The binder covers a patch of the PPIase domain of FkpA, an FKBP-type peptidyl-prolyl isomerase from Buchnera aphidicola, where an exposed strand runs beside a helix.

Target: NAEITVHYKGSLINGTEFDSSYKRGKPITLMLKDVILGWQEGLKYIKKGGKIKLIIPPNLGYGSNRINEIPANSILIFDIELLDIKNI

Starting binder, 91 residues: QNYPIDIDYDPEDGDVDVDIEGFPPNEVKQLKEQLKEALKYLDDDDGEVNILFSLVSEDGDEEIIYDLRLKLKNGKITKSKLREIKKRRLQ

Structure prediction before any mutation:
Amino acid sequence: NAEITVHYKGSLINGTEFDSSYKRGKPITLMLKDVILGWQEGLKYIKKGGKIKLIIPPNLGYGSNRINEIPANSILIFDIELLDIKNI
Amino acid sequence: QNYPIDIDYDPEDGDVDVDIEGFPPNEVKQLKEQLKEALKYLDDDDGEVNILFSLVSEDGDEEIIYDLRLKLKNGKITKSKLREIKKRRLQ
Repeated sequence: NAEITVHYKGSLINGTEFDSSYKRGKPITLMLKDVILGWQEGLKYIKKGGKIKLIIPPNLGYGSNRINEIPANSILIFDIELLDIKNI
Repeated sequence: QNYPIDIDYDPEDGDVDVDIEGFPPNEVKQLKEQLKEALKYLDDDDGEVNILFSLVSEDGDEEIIYDLRLKLKNGKITKSKLREIKKRRLQ
């Protein structure tokens, strides 16, 4: 049961950025179990202080549903900086 | 479950050659198609990129999730490792 604190940027394969904690000016803290499956699997590969670029197929992202400016069946590109991770 | 994989990506013209042993033929096709799309959008930053694949088993009953870990230097792939990380029943 892990809580993660990250800075991140999310974009589509056409280059459109749909989300950014950097633009909001602060990192975000989330429970690992609540993030998309692509994050859950991908973040296994880094430790506190690490960075990773994840390219995530729709089935491990938001699937066939349109989510705001993210079209259905989108490949997601996330750049993630893991600032902290805690077991709780 | 690691798979021996050799990826020859030419960033200048975007061509991708993949050589992989022991992989089911239908899944190889799905992998090559998804990888070709994913590699078009790599930036030229050094570092590691994890590309996740959701492929369908030959009989159509399972989704198999693979992780391809790439190490990039000067816009070129210097290391690649493909691993099956999860399998789940569809429906």

The structures are models, and every verdict on binding is a prediction drawn from them rather than a measurement. Each round mutates the template, the best binder so far. Residues belong to the binder unless marked as the target's.

## Round 1: Positions 50, 52 and 69

Problem: What follows from N to A at position 50, L to M at 52 and R to L at 69?

Solution: Predicted affinity rises, giving a new template. A50 and M52 preserve strand 3's backbone hydrogen bonds to the target. A50 and L69 now touch target Y45, while M52 adds target E41 and P57. Broader nonpolar packing probably helps, though the mutations share the credit.

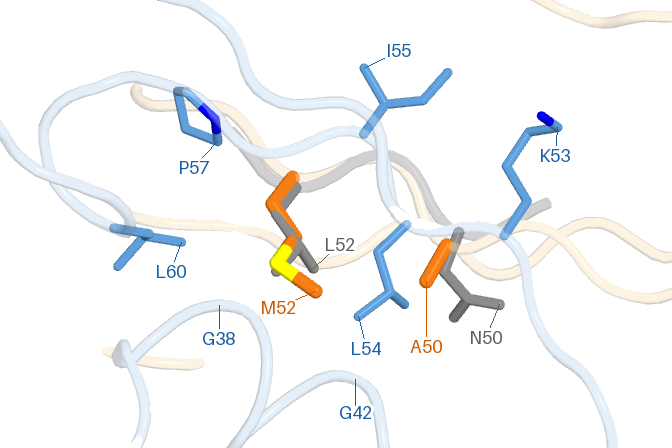
Mutations at 50 and 52 near target G38, I55 and L60, with old side chains gray, new ones orange and the target blue. Dashes in these pictures mark polar contacts in a single prediction; the discussion ignores those that don't recur across predictions.

## Round 2: Positions 42 and 50

Problem: How does L to W at position 42 fare with A to V at 50?

Solution: Predicted affinity falls. V50 gains target I52 and L54, and the loop's W42 rests against target K53, but D43 loses its salt bridge to that lysine. Extra contact does not guarantee improvement.

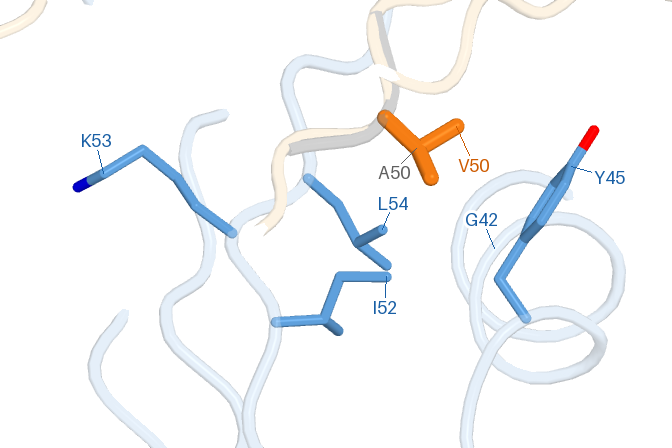
A to V at 50, near target Y45, I52 and L54.

## Round 3: Positions 43 and 67

Problem: What about D to Q at position 43 and D to F at 67?

Solution: Predicted affinity falls sharply. Q43 gives up the salt bridge. On strand 4, F67 lies against target G42 and Y45 but cannot keep aspartate's hydrogen bond to the tyrosine. Its bulk may also displace A50, which leaves that ring.

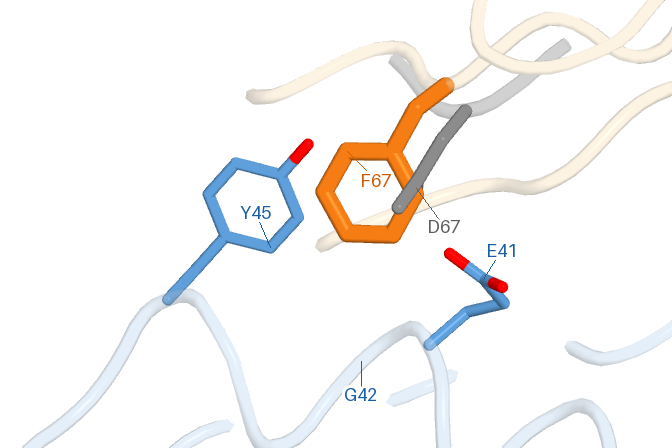
D to F at 67, near target G42 and Y45.

## Round 4: Positions 43 and 83

Problem: Does D to Y at position 43, with R to M at 83, change anything?

Solution: Predicted affinity holds level, and the template stays. Salt bridges to target K53 and E41 disappear. However, M83 on strand 5 packs against target Y45 and removes a positive charge near target K44, possibly compensating.

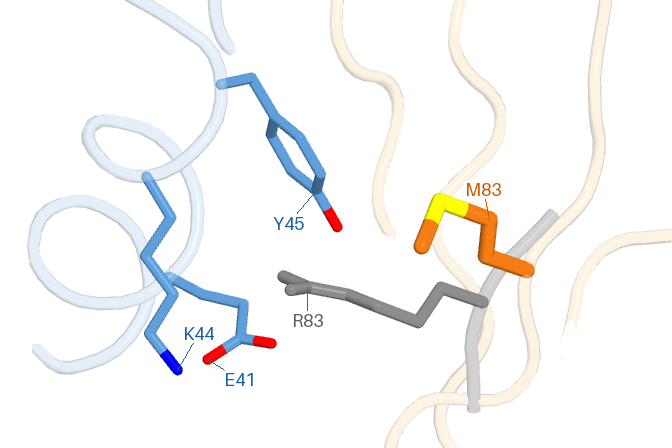
R to M at 83, near target E41, K44 and Y45.

## Round 5: Positions 50 and 65

Problem: What comes of A to L at position 50 and I to F at 65?

Solution: The pair becomes the template, as predicted affinity rises. L50 reaches target L54 as well as Y45, and F65 on strand 4 covers target N59 as well as L60. Both plausibly bury more nonpolar surface.

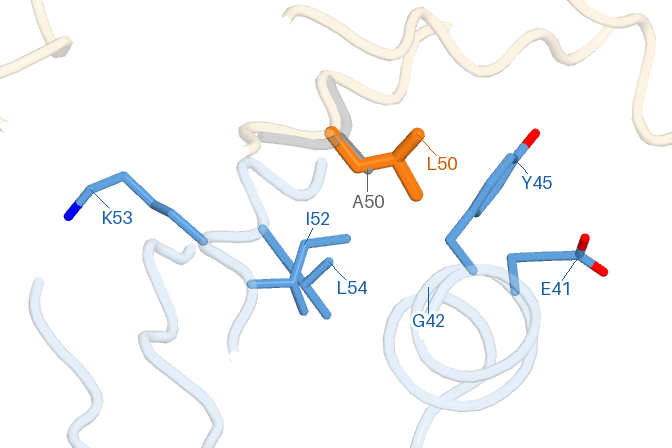
A to L at 50, near target Y45 and L54.

## Round 6: Positions 48, 53 and 86

Problem: What follows from E to R at position 48, F to M at 53 and K to Y at 86?

Solution: Predicted affinity falls steeply, and the model finds no reliable docking. Previously, E48 made a backbone hydrogen bond to target K53, while F53 and K86 only grazed the target. The cause cannot be assigned.

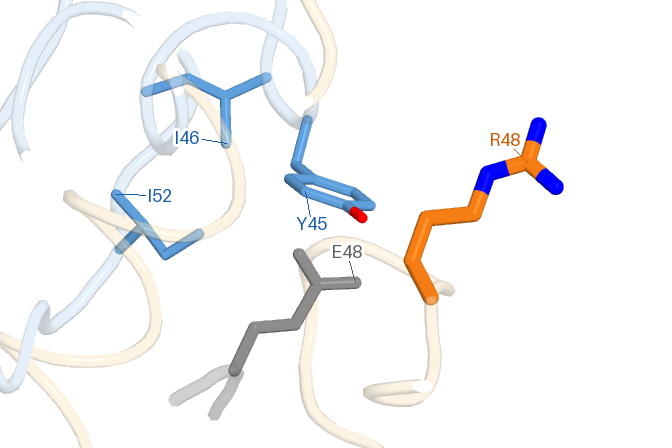
E to R at 48, overlaid on the earlier pose, near target Y45, I46 and I52.

## Round 7: Positions 41 and 50

Problem: How do Y to F at position 41 and L to W at 50 fare?

Solution: There is a large fall in predicted affinity. F41 on helix 1 adds target I55 and I75, and W50 adds target I52, yet L69 loses target Y45. Tryptophan may crowd its neighbours, although the missing hydroxyl at 41 could also matter.

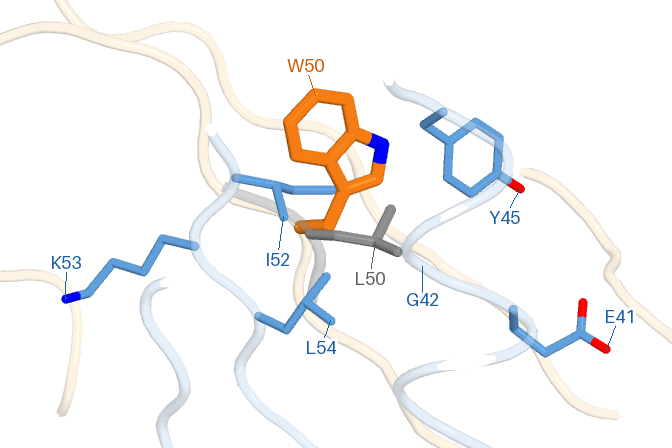
L to W at 50, near target Y45, I52 and L54.

## Round 8: Positions 42, 49 and 85

Problem: What about L to W at position 42, V to E at 49 and I to W at 85?

Solution: Predicted affinity falls a long way. W42 makes no lasting contact, while W85 adds target L60. E49 loses valine's contact with target I55, and a charge may be poorly suited beside that nonpolar residue.

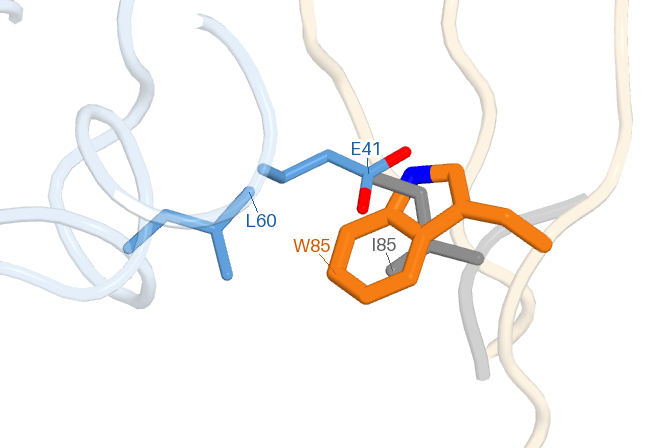
I to W at 85, near target E41 and L60.

## Round 9: Positions 52 and 85

Problem: What do M to F at position 52 and I to L at 85 do?

Solution: Predicted affinity falls. F52 trades target L54 for E41, and L85 slips off target E41. F65 and E63 also lose their respective contacts with target L60 and N59, suggesting that a rigid ring fits less easily than flexible methionine.

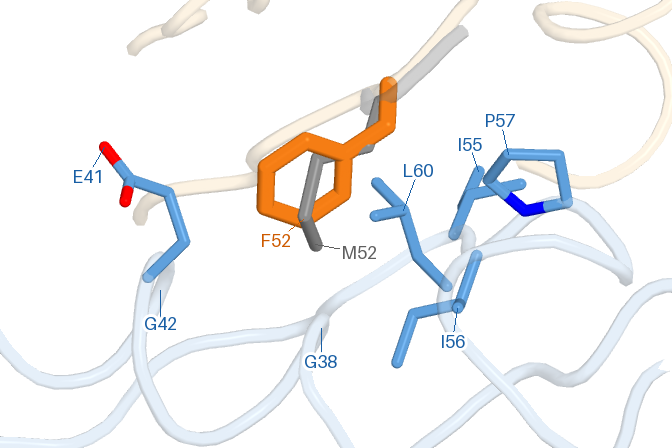
M to F at 52, near target G38, P57 and L60.

## Round 10: Positions 43 and 50

Problem: How does D to P at position 43 combine with L to F at 50?

Solution: Predicted affinity falls heavily, with no trustworthy binding arrangement. Proline removes the charge that paired with target K53 and restricts the loop. Phenylalanine may overfill leucine's place between target Y45 and L54. Either could be responsible.

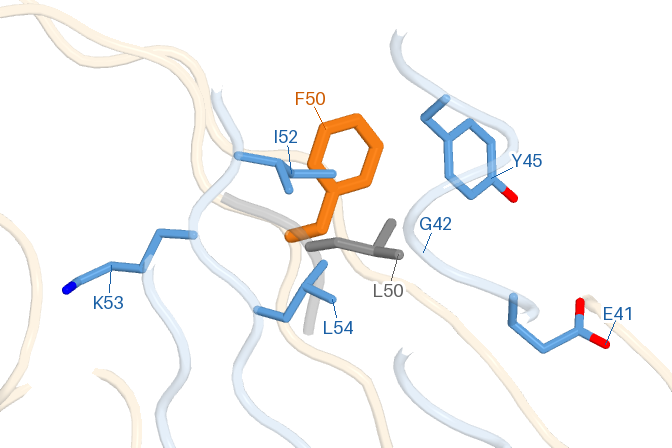
L to F at 50, near target Y45 and L54.

## Round 11: Positions 65 and 85

Problem: What follows from F to Y at position 65 and I to F at 85?

Solution: Predicted affinity barely moves, so neither is kept. Y65 retains the ring's packing and adds a hydrogen bond to target N59, while F85 stays against target E41. Losing the D43 salt bridge may offset any gain.

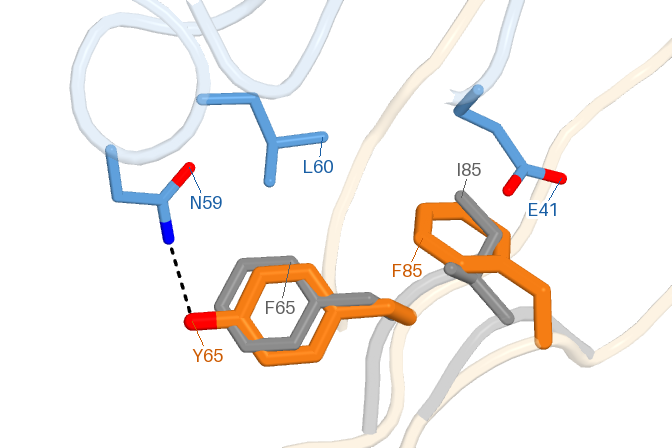
Mutations at 65 and 85, near target E41, N59 and L60.

## Round 12: Positions 41, 48 and 88

Problem: What about Y to H at position 41, E to D at 48 and R to H at 88?

Solution: The template stands, with predicted affinity about unchanged. H41 keeps its packing and hydrogen-bonds to the backbone of target I13, D48 touches target I52, and H88 stays clear. Meanwhile, E63 loses its bond to target N59, perhaps balancing the gains.

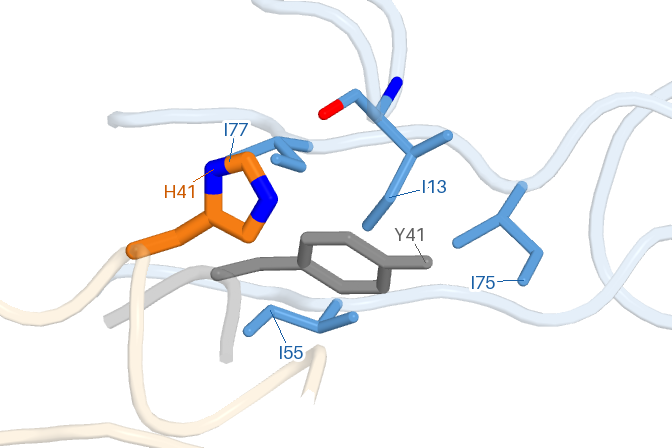
Y to H at 41, near target I13 and I77.

## Round 13: Positions 38 and 48

Problem: How do A to S at position 38 and E to K at 48 fare?

Solution: Predicted affinity rises, and both enter the template. S38, like alanine, only brushes target I55, which Y41 now contacts. K48 lies along target I52 and hydrogen-bonds to the backbone of target Y45. Lysine's long, amine-tipped chain is the likelier contributor, though it is not tested alone.

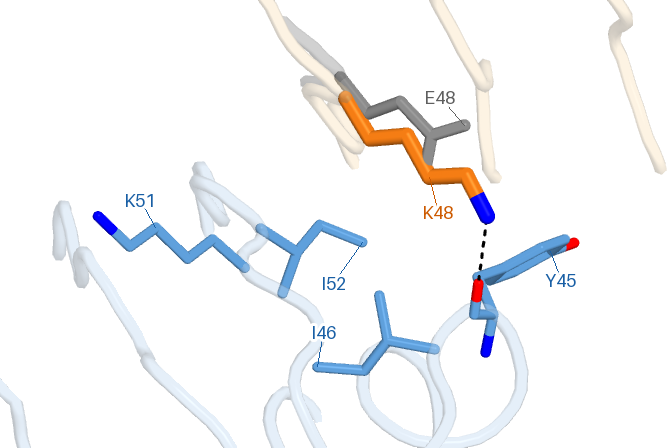
E to K at 48, near target Y45 and I52.

## Round 14: Positions 50 and 84

Problem: What comes of L to A at position 50 and E to Y at 84?

Solution: Predicted affinity falls. A50 keeps the backbone pairing but no longer reaches target Y45 or L54. Position 84 has no stable contact either way, so lost packing is the simplest explanation.

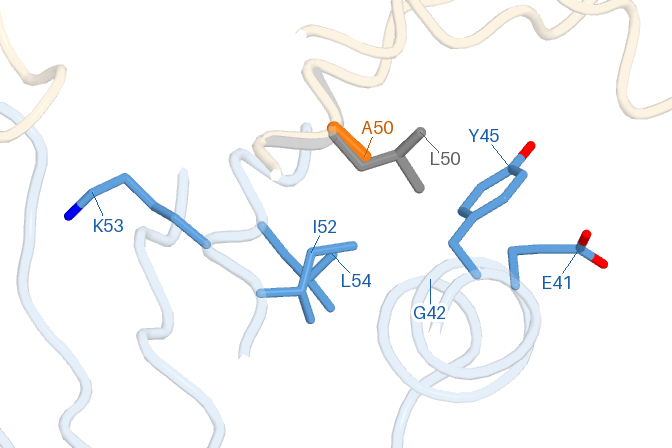
L to A at 50, near target Y45 and L54.

## Round 15: Positions 53 and 81

Problem: What do F to V at position 53 and K to E at 81 do?

Solution: Predicted affinity falls markedly. F53 only grazed target P57, and position 81 has no lasting contact before or after. R83 loses its salt bridge to target E41, but the contacts hardly explain so large a change.

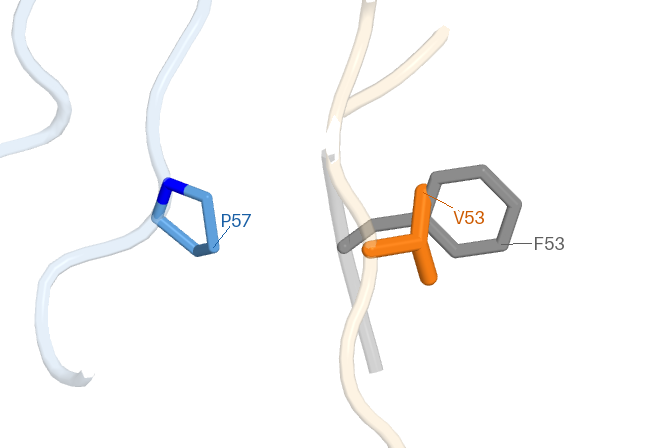
F to V at 53, near target P57.

## Round 16: Positions 50, 84 and 91

Problem: What if L to A at position 50 and E to Y at 84 come with Q to N at 91?

Solution: Against the template, predicted affinity falls. The terminal residue stays off the target, and A50 again gives up target Y45 and L54, supporting the reading of round 14.

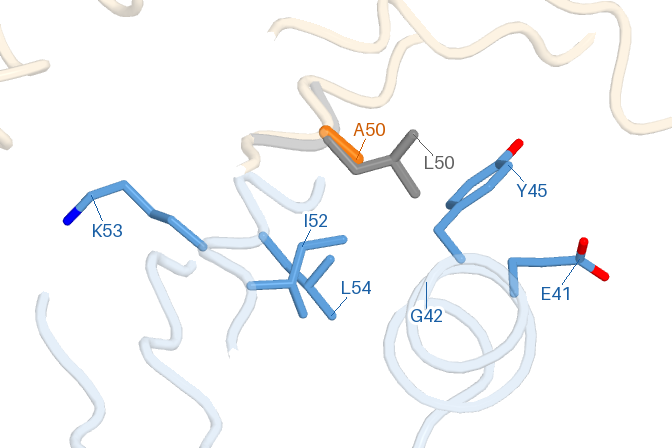
L to A at 50, beside target Y45 and L54.

## Round 17: Positions 81 and 85

Problem: How does K to E at position 81 fare with I to L at 85?

Solution: The fall in predicted affinity is large. L85 still meets target E41, and E81 makes no steady contact, so the contacts explain little. Sharing E81 with round 15 suggests an indirect effect of the charge reversal.

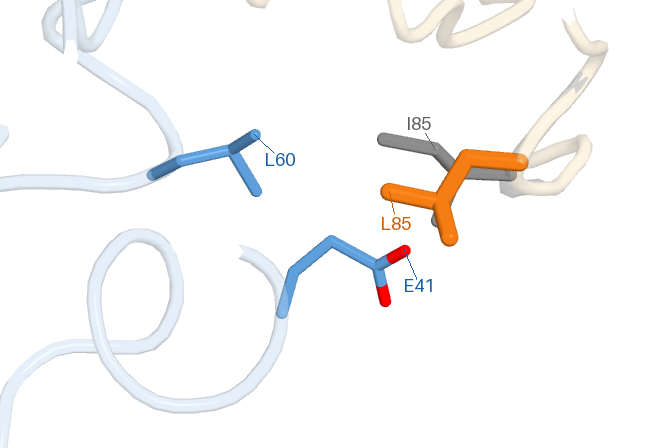
I to L at 85, near target E41 and L60.

## Round 18: Positions 67 and 82

Problem: What follows from D to S at position 67 and L to M at 82?

Solution: Predicted affinity is essentially steady, and neither is kept. S67 loses the hydrogen bond and packing with target Y45 but removes a negative charge near target E41, plausibly an even trade. Position 82 remains off the interface.

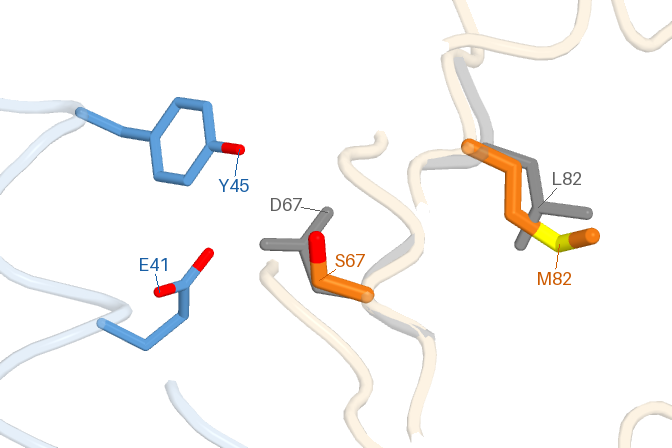
Mutations at 67 and 82, with target E41 and Y45.

## What the target wants

The best design comes from round 13, with predicted affinity far above the start's. It carries S38, K48, L50, M52, F65 and L69.

Final binder: QNYPIDIDYDPEDGDVDVDIEGFPPNEVKQLKEQLKESLKYLDDDDGKVLIMFSLVSEDGDEEIFYDLLLKLKNGKITKSKLREIKKRRLQ

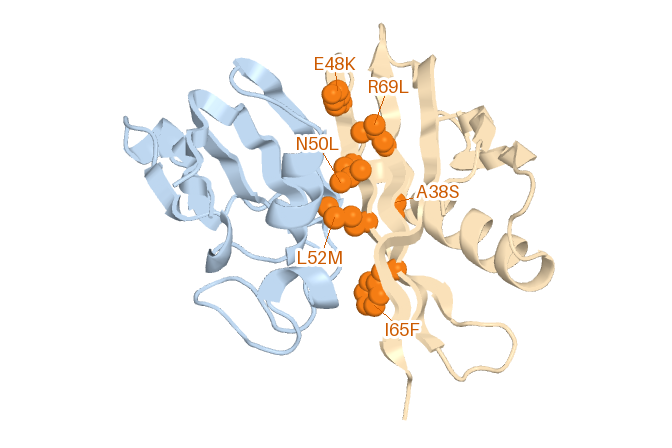
The final complex, with the target pale blue, the binder pale orange and changed side chains as orange spheres.

The predictions favor a strand whose positions 48, 50 and 52 pair with the backbone of target K53 and I55. Leucine at 50 suits target Y45 and L54, and methionine at 52 suits target G38, P57 and L60. Around them, the favored design has lysine at 48, leucine at 69 against target Y45, and aromatic rings at 41 and 65 against target I13 and L60, respectively. The polar contacts at 43, 67 and 83 appear more negotiable.

Although no mutation is tested alone, the predictions argue against shrinking position 50, placing rings at 50, 52 or 67, putting tryptophan at 42, replacing F53, or reversing the charge at 81.